# Designing a minibinder against a bacterial tautomerase

Target, a tautomerase from Pseudomonadota: MPYVNVRITADNNTAAQKERVIQRITQVLVEELGKDPATTFVVIDEVPTDNWGHRSTTVTKLRAAKAAATKATAKKAPAKKAATRQA

Starting minibinder, the first parent sequence: SSDDSAFFKRLIRIALRIVALFAEDGDNEEEINIQLDDDDDITIQIFYMENEIRVRIEKGDETRYFVFDDKGDGRFEFYVRDGNFEFEVEDVDS

A model of the two together, with the target as the first chain:
Amino acid sequence: MPYVNVRITADNNTAAQKERVIQRITQVLVEELGKDPATTFVVIDEVPTDNWGHRSTTVTKLRAAKAAATKATAKKAPAKKAATRQA
Amino acid sequence: SSDDSAFFKRLIRIALRIVALFAEDGDNEEEINIQLDDDDDITIQIFYMENEIRVRIEKGDETRYFVFDDKGDGRFEFYVRDGNFEFEVEDVDS
Repeated sequence: MPYVNVRITADNNTAAQKERVIQRITQVLVEELGKDPATTFVVIDEVPTDNWGHRSTTVTKLRAAKAAATKATAKKAPAKKAATRQA
Repeated sequence: SSDDSAFFKRLIRIALRIVALFAEDGDNEEEINIQLDDDDDITIQIFYMENEIRVRIEKGDETRYFVFDDKGDGRFEFYVRDGNFEFEVEDVDS
């Protein structure tokens, strides 16, 4: 009986987005392992970025540092390829 | 055996497919824990942060760690940081 816990940052995740994630995770387990959706459980926990720690700081601060670095890189040497991700 | 190797590759594919689902909705940080009670006490833990995917797989008494870079175009590159394990990962266009 598969159990999937998903912990994600609270970044304006809509109910529709969360439902889509649940459905698609369930389908991955169907396709790859033949698991029955009727006995597959998916739980989503949303965590404020101030409550998520890594490298002795918060995701809030790590994102601020990432945003500053991306902005500085774009000013100095704009990348030829955009970081685009398709599902 | 070769069956075990193929099964680990499948577990990694599951991990990468699940991480790819979140790309449609933005760059959330994620931790995902999967428990498969019917398959030799298999646990998969996935962390996605800063375009890096860390995967911990437990199967029976065995624990393996994998690190992948998300290139941002639907591709993942495999790194081995703390082990002698090499693993080929197909490019994922999702």

Both the structures and the effects described here are computed, from predicted complexes scored at the binding interface, and none of it has been measured.

## The end of helix 1 and the start of strand 1

The variant F8→M + D25→E + E30→M has a positive predicted effect: predicted affinity increases plainly, and all three changes enter the parent sequence. Position 25 sits at the end of the binder's helix 1. There, D25 forms a salt bridge with the target's R20 and rests against Q17, whereas E25 reaches both R20 and R24 and also lies against V21. Position 30, in strand 1, trades a glutamate lying against the target's I8 for a methionine that sits only loosely near R7, I8 and W52. Position 8, on helix 1, has no steady target contact before or after. A longer acidic side chain may suit this arginine-rich patch, but the three changes arrive together, so none can claim the gain.

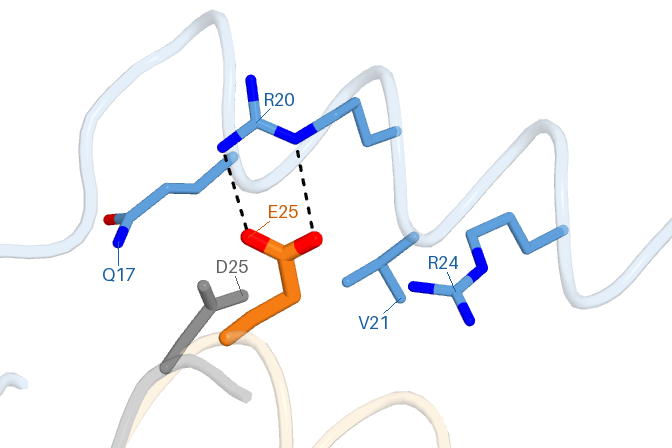
Close-up of D25→E, with the old side chain in gray, the new one in orange and the target's Q17, R20, V21 and R24 in blue. Only one of the repeated predictions is pictured each time, with dashes for its possible hydrogen bonds; only those that persist from model to model count as bonds in the text.

## The face of helix 1

With R13→I + I14→N + R17→Q, predicted affinity decreases sharply, and the parent sequence stays as it is. All three positions lie on helix 1. In the parent, R13 forms a salt bridge with the target's E32, and R17 does the same with E31 and E32. I14 sits between them against V28, E32 and L33. I13 finds no steady partner, Q17 only grazes R24, and N14 keeps V28 and gains a hydrogen bond to E32 but loses L33. The likely reason is that two positive charges facing an acidic patch are gone, though the variant doesn't separate that from the loss of the isoleucine.

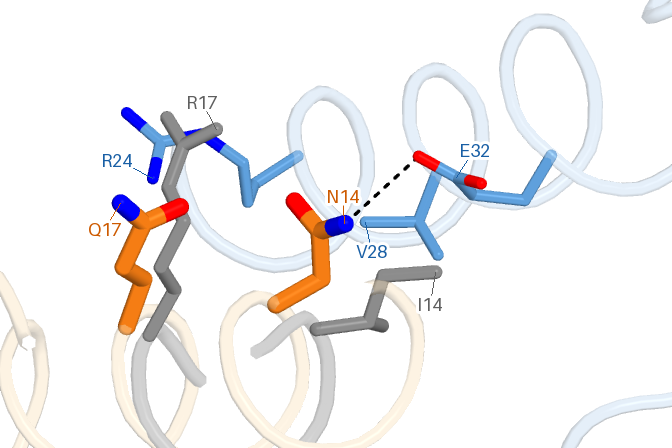
Close-up of I14→N and R17→Q, with the target's R24, V28 and E32.

The next variant, R17→Q + F22→Y + E24→K, also stays on helix 1, and its predicted affinity is lower than the parent's. Q17 still lies against the target's V28 but no longer has the salt bridges to E31 and E32. Y22 keeps V6, I8 and V21 and loses I25. E24 pairs with the target's R24 in the parent, while K24 has no steady contact. Charge is the simplest explanation, since a positive group is lost beside target acids and another is added near a target arginine. How much the tyrosine matters can't be told from this combination.

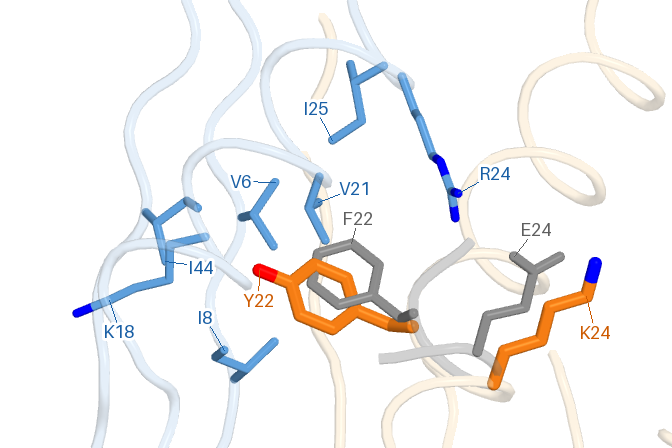
Close-up of F22→Y and E24→K, with the target's V6, I8, V21, R24 and I25 among the residues drawn.

## The loop after strand 1, and strand 2

For D37→N + M49→F, predicted affinity is about the same, so the parent sequence is kept. D37, in the loop after strand 1, forms a salt bridge with the target's K35 and a hydrogen bond to the backbone of M1. N37 has neither, although the neighboring D38 picks up a hydrogen bond to the M1 backbone. On strand 2, M49 lies against the target's H54, and F49 covers both H54 and L62. The larger nonpolar surface of phenylalanine may offset the lost charge pair, but the two effects aren't separated.

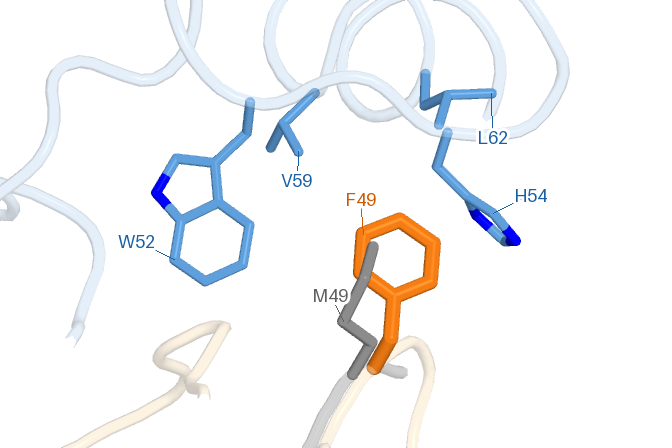
Close-up of M49→F, with the target's W52, H54, V59 and L62.

## Acidic side chains facing the target's arginines

Trimming two acids to alanine, E25→A + E31→A, leaves predicted affinity essentially unchanged, and the parent sequence stands. A25, at the end of helix 1, loses every steady contact, including the salt bridges to the target's R20 and R24. A31, in strand 1, loses its salt bridge with R7 but keeps the backbone-to-backbone hydrogen bond with R7 and its place against W52. Backbone pairing doesn't need a particular side chain, which may be why position 31 is forgiving. The contacts don't explain why losing E25 costs so little.

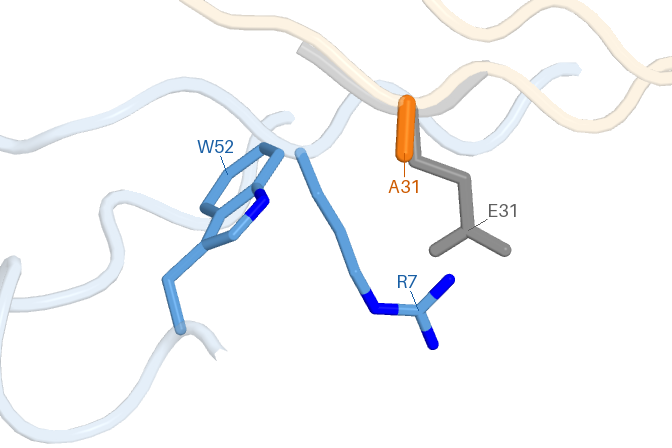
Close-up of E31→A, with the target's R7 and W52.

The variant R10→D + R13→N + E25→D has a negative predicted effect, and none of its changes is kept. R10, near the start of helix 1, forms a salt bridge with the target's E32 and a hydrogen bond to its backbone. D10 instead places a negative charge close to that same glutamate. N13 holds a hydrogen bond to E32 but no salt bridge, and D25 makes only slight contact with Q17. Repulsion between like charges at position 10 is a plausible cause, with the other two changes possibly adding to it.

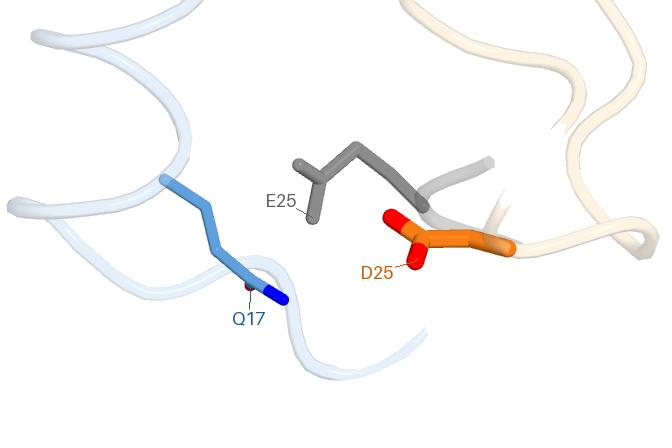
Close-up of E25→D, with the target's Q17.

## The aromatic position on helix 1

In L21→D + F22→W + N33→I, predicted affinity shows no clear change, and the parent sequence remains. F22 sits in a nonpolar pocket formed by the target's V6, I8, V21 and I25. W22 keeps I8 and V21, gives up V6 and I25, and reaches I44. Next to it on the helix, L21 touches R24 and I25, while D21 stays against R24 and its backbone forms a hydrogen bond there. In strand 1, I33 keeps the backbone pairing with the target's N5. Tryptophan is also large and aromatic, so it can plausibly fill much of the same space.

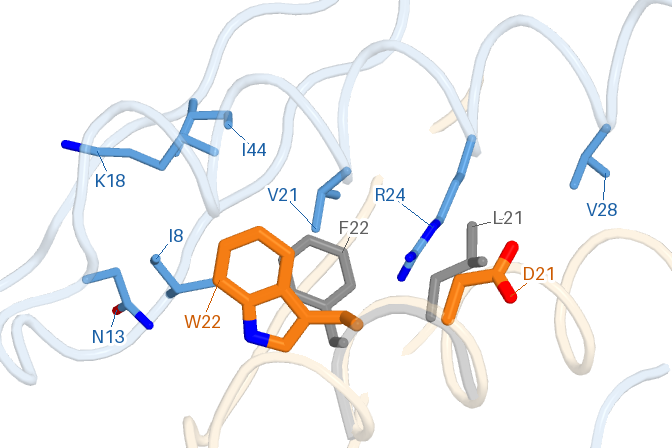
Close-up of L21→D and F22→W, with the target's I8, V21, R24, V28 and I44 among the residues drawn.

The same tryptophan appears in F22→W + E31→K, again with predicted affinity about level with the parent, which is retained. Here W22 keeps all of V6, I8, V21 and I25 and adds I44. K31 reverses the charge facing the target's R7, so the salt bridge is gone, yet the strand's backbone pairing with R7 and the contact with W52 both persist. The extra aromatic contact may balance the lost charge pair, or neither may matter much.

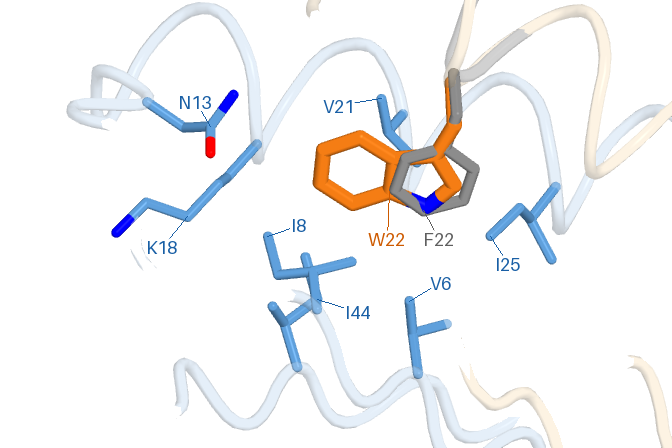
Close-up of F22→W, with the target's V6, I8, V21, I25 and I44 among the residues drawn.

## Strand 1 and its neighbors

Predicted affinity falls a long way with L21→M + I32→N + D37→K, and the parent sequence is unchanged. The binder is now placed differently on the target, so contacts can't be compared one for one. M21, on helix 1, still touches V21, R24 and I25. In strand 1, however, I32 rests against the target's V6, and N32 has no steady contact. In the following loop, K37 loses D37's links to M1 and K35. A polar group in place of a nonpolar one, and a lysine replacing an acid near a target lysine, are both reasonable suspects.

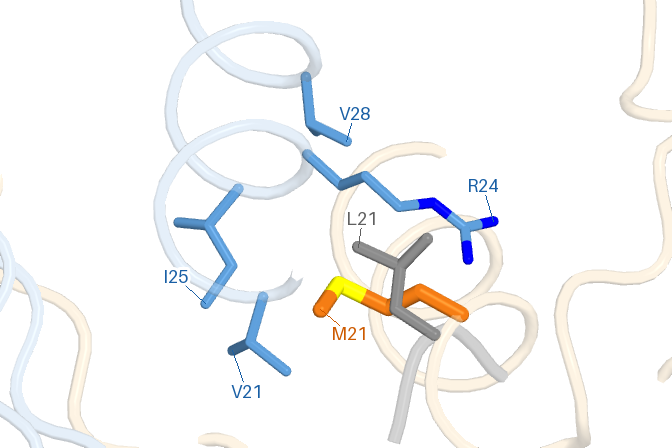
Close-up of L21→M, with the target's V21, R24, I25 and V28.

Changing E25→H + E50→S makes little difference to predicted affinity, and the parent sequence carries on. H25, at the helix end, only brushes the target's Q17 and has none of E25's salt bridges to R20 and R24. E50, in the loop after strand 2, sits loosely near R55 and L62, and S50 has no steady contact. Nearby, N28 also loses its contacts with I8, T9 and N13. The contacts alone would suggest a loss, and they don't explain why none is predicted.

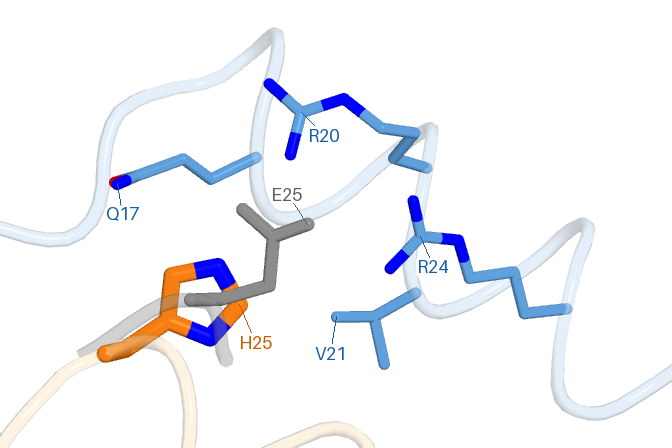
Close-up of E25→H, with the target's Q17, R20, V21 and R24.

For I18→Q + E25→D, predicted affinity is lower, and neither change is adopted. I18, midway along helix 1, lies against the target's I25. Q18 stays against I25, touches V28 and forms a hydrogen bond to the backbone of I25. D25 keeps the salt bridge with R20 but loses the one with R24. Elsewhere, F22 loses its contact with I25. A polar side chain in a largely nonpolar stretch may be part of the cause, but the contacts give no clear answer.

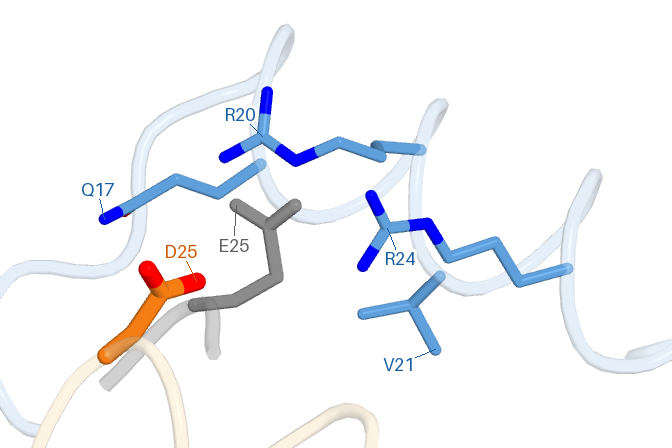
Close-up of E25→D, with the target's Q17, R20, V21 and R24.

The combination I32→V + F76→W + D93→A leaves predicted affinity about where it was, and the parent sequence holds. V32, in strand 1, still rests against the target's V6. Positions 76, in strand 5, and 93, in a loop near the binder's end, have no steady target contact before or after. Valine is nonpolar like isoleucine, so a similar result at position 32 is unsurprising.

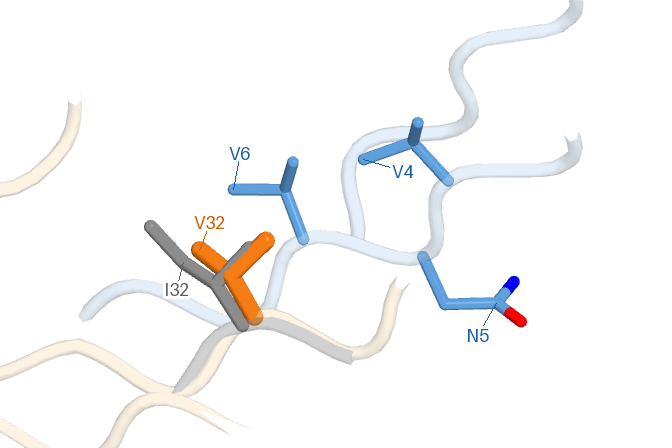
Close-up of I32→V, with the target's V4, N5 and V6.

E31→Y + I34→V is likewise close to neutral in predicted affinity, so the parent sequence stays. Both positions are in strand 1. Y31 gives up the salt bridge with the target's R7 but lies against R7 and W52 and keeps the backbone pairing. V34 holds the same place against V4 as I34 does. Tyrosine's aromatic ring may make up for the missing charge, and valine preserves the nonpolar contact.

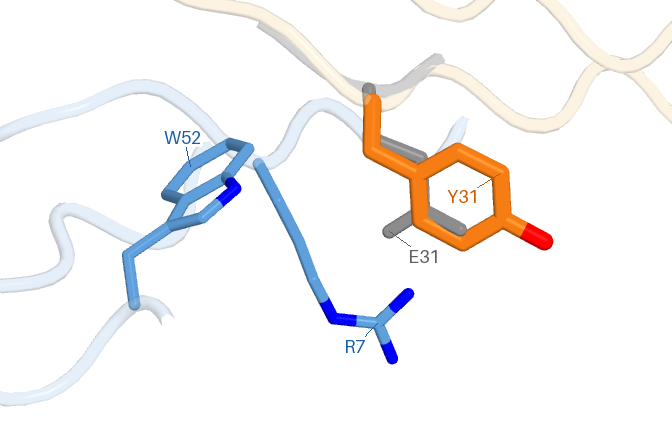
Close-up of E31→Y, with the target's R7 and W52.

At the same stretch of strand, I34→R + Q35→L brings a large drop in predicted affinity, and the parent sequence is retained. In the parent, I34 lies against the target's V4, and Q35 pairs with Y3 backbone to backbone. For this variant the prediction doesn't settle on a reliable complex, so its contacts can't be read. A charged arginine where a nonpolar side chain met a valine is the likelier problem, but the contribution of L35 remains unknown.

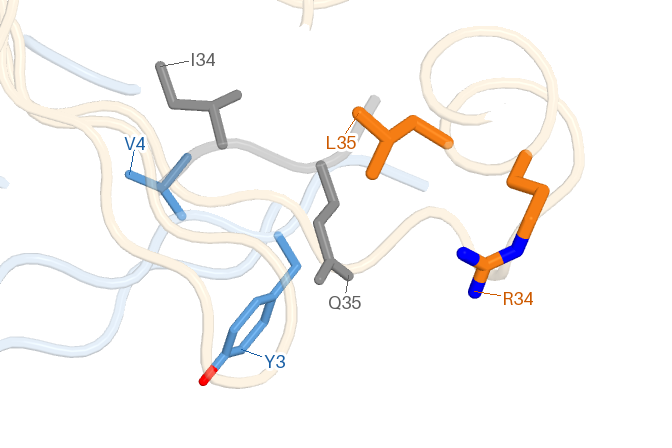
Close-up of I34→R and Q35→L, with the target's Y3 and V4.

## The turn between helix 1 and strand 1

With R10→Q + D27→R + I32→F, predicted affinity doesn't move appreciably, and the parent sequence is kept. Q10 loses the salt bridge with the target's E32 but still forms a hydrogen bond to its backbone. In the turn, D27 sits loosely near D11 and R63, whereas R27 lies against I8 and forms a hydrogen bond to N13. F32 stays against V6. The new contacts at position 27 may offset the lost charge pair at position 10.

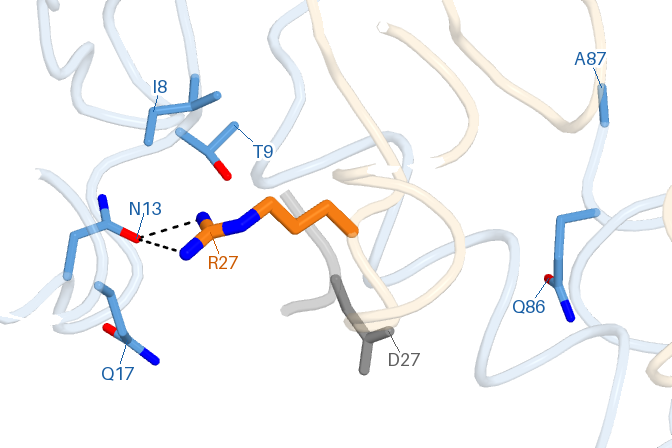
Close-up of D27→R, with the target's I8, T9, N13 and Q17 among the residues drawn.

The variant N28→R + E50→G also gives a predicted affinity much like the parent's, and the parent sequence continues. N28, in the same turn, touches the target's I8 and forms hydrogen bonds to N13 and to the backbone of T9. R28 keeps only the bond to N13. G50 has no steady contact, where E50 had only a loose one. E25 also loses its salt bridge with R20, and the contacts don't show what compensates.

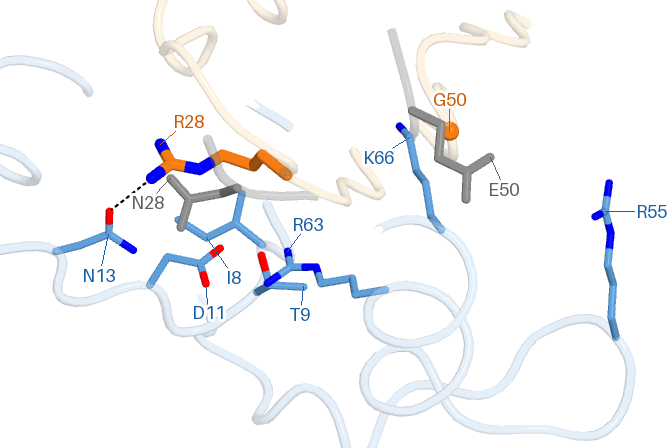
Close-up of N28→R and E50→G, with the target's I8, T9, N13, R55 and R63 among the residues drawn.

## Charged and nonpolar positions along both elements

The predicted effect of R17→M + E29→Q + L36→V is negative, and the parent sequence is unchanged. M17, on helix 1, lies against the target's V28 and E32 but can't form R17's salt bridges with E31 and E32. At the start of strand 1, E29 pairs with T9 through its backbone and forms a salt bridge with R63. Q29 retains contact with T9 and W52 and gains V59, but loses those bonds. V36, at the strand's far end, still meets L33. The loss of two charged partners fits the result, though the variant doesn't show which one matters more.

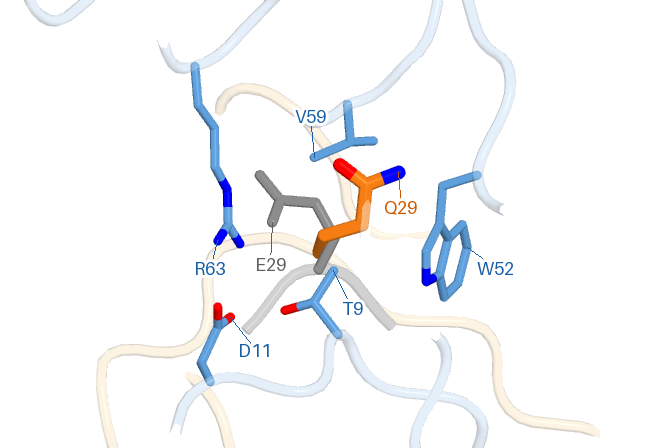
Close-up of E29→Q, with the target's T9, D11, W52, V59 and R63.

Three acids enter in I18→E + F22→D + N33→D, and predicted affinity drops steeply, leaving the parent sequence in place. The binder shifts on the target. E18 finds a salt bridge with R20 and touches V21 and R24, but D22 has no steady contact where F22 filled the pocket of V6, I8, V21 and I25. D33 keeps its backbone pairing with N5. A small charged side chain is a poor match for a nonpolar pocket, which probably contributes, although I18 is lost as well.

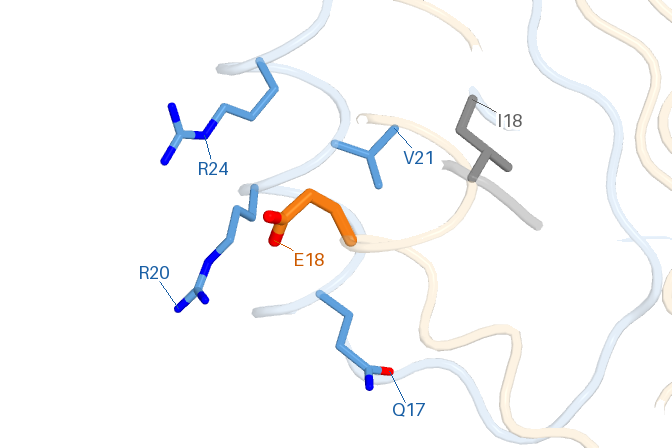
Close-up of I18→E, with the target's Q17, R20, V21 and R24.

Back in the turn, D27→L + N28→R gives a plainly higher predicted affinity, and both changes join the parent sequence. L27 rests against the target's I8, where D27 had only loose contact with D11 and R63. R28 gives up the links to I8, T9 and N13 and lies against R63, despite the like charge. Leucine beside isoleucine is a natural nonpolar match. N28→R showed no clear gain alongside E50→G, which hints that L27 matters here, but L27 is never tried without R28.

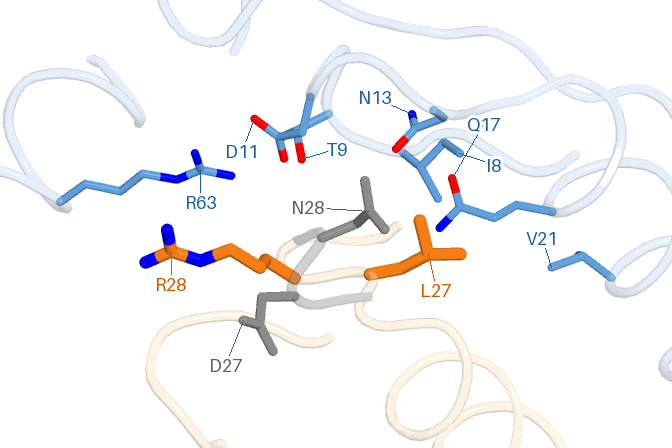
Close-up of D27→L and N28→R, with the target's I8, T9, D11, N13 and R63 among the residues drawn.

The last parent sequence is the overall best. It carries F8→M, D25→E, E30→M, D27→L and N28→R, and its predicted affinity is higher than that of the starting design.

Final design: SSDDSAFMKRLIRIALRIVALFAEEGLREMEINIQLDDDDDITIQIFYMENEIRVRIEKGDETRYFVFDDKGDGRFEFYVRDGNFEFEVEDVDS

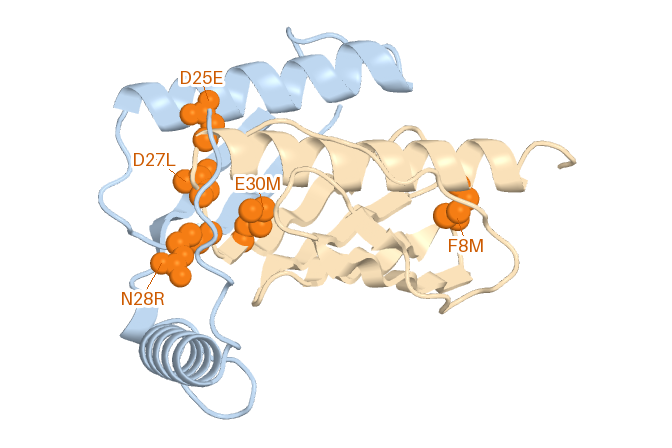
The whole final complex, with the target in pale blue, the binder in pale orange and the side chains that differ from the start shown as orange spheres.

## What this target wants from a binder

The predictions favor a helix that presents positive charge to the target's E31 and E32. R10, R13 and R17 do this in the final design. Every variant that replaces R13 or R17 is predicted to be worse, though always with other changes present. Position 10 looks more flexible: glutamine appears in a neutral variant, while aspartate appears in a worse one.

Between and beyond those arginines, the helix needs nonpolar side chains. I14 faces V28 and L33, and asparagine there comes with a large predicted loss. Position 22 calls for a large aromatic group against V6, I8, V21 and I25. Tryptophan is tolerated twice, whereas the variants with tyrosine or aspartate do worse. Keeping isoleucine at position 18 also looks prudent, since glutamine and glutamate both occur in losing combinations.

In strand 1, positions 32 and 34 should stay nonpolar to meet V6 and V4. Valine is accepted at both and phenylalanine at 32, but asparagine at 32 and arginine at 34 belong to variants with large predicted losses. Position 31 is permissive, with alanine, lysine and tyrosine all close to neutral, probably because the strand's backbone pairing survives each time.

Acids suit the arginines around the helix end and the start of the strand, with less certainty. E24 and E29 are lost only in worse variants, never alone. E25 belongs to the first improvement, yet alanine and histidine there are nearly neutral. In the turn, leucine at 27 together with arginine at 28 is favored as a pair.

The main things to avoid are acids facing E31 and E32, and polar or charged side chains in the nonpolar contacts with V4, V6 and I8. Because nearly every lesson comes from combined changes, single changes at positions 17, 22, 27 and 34 would be the most informative next tests.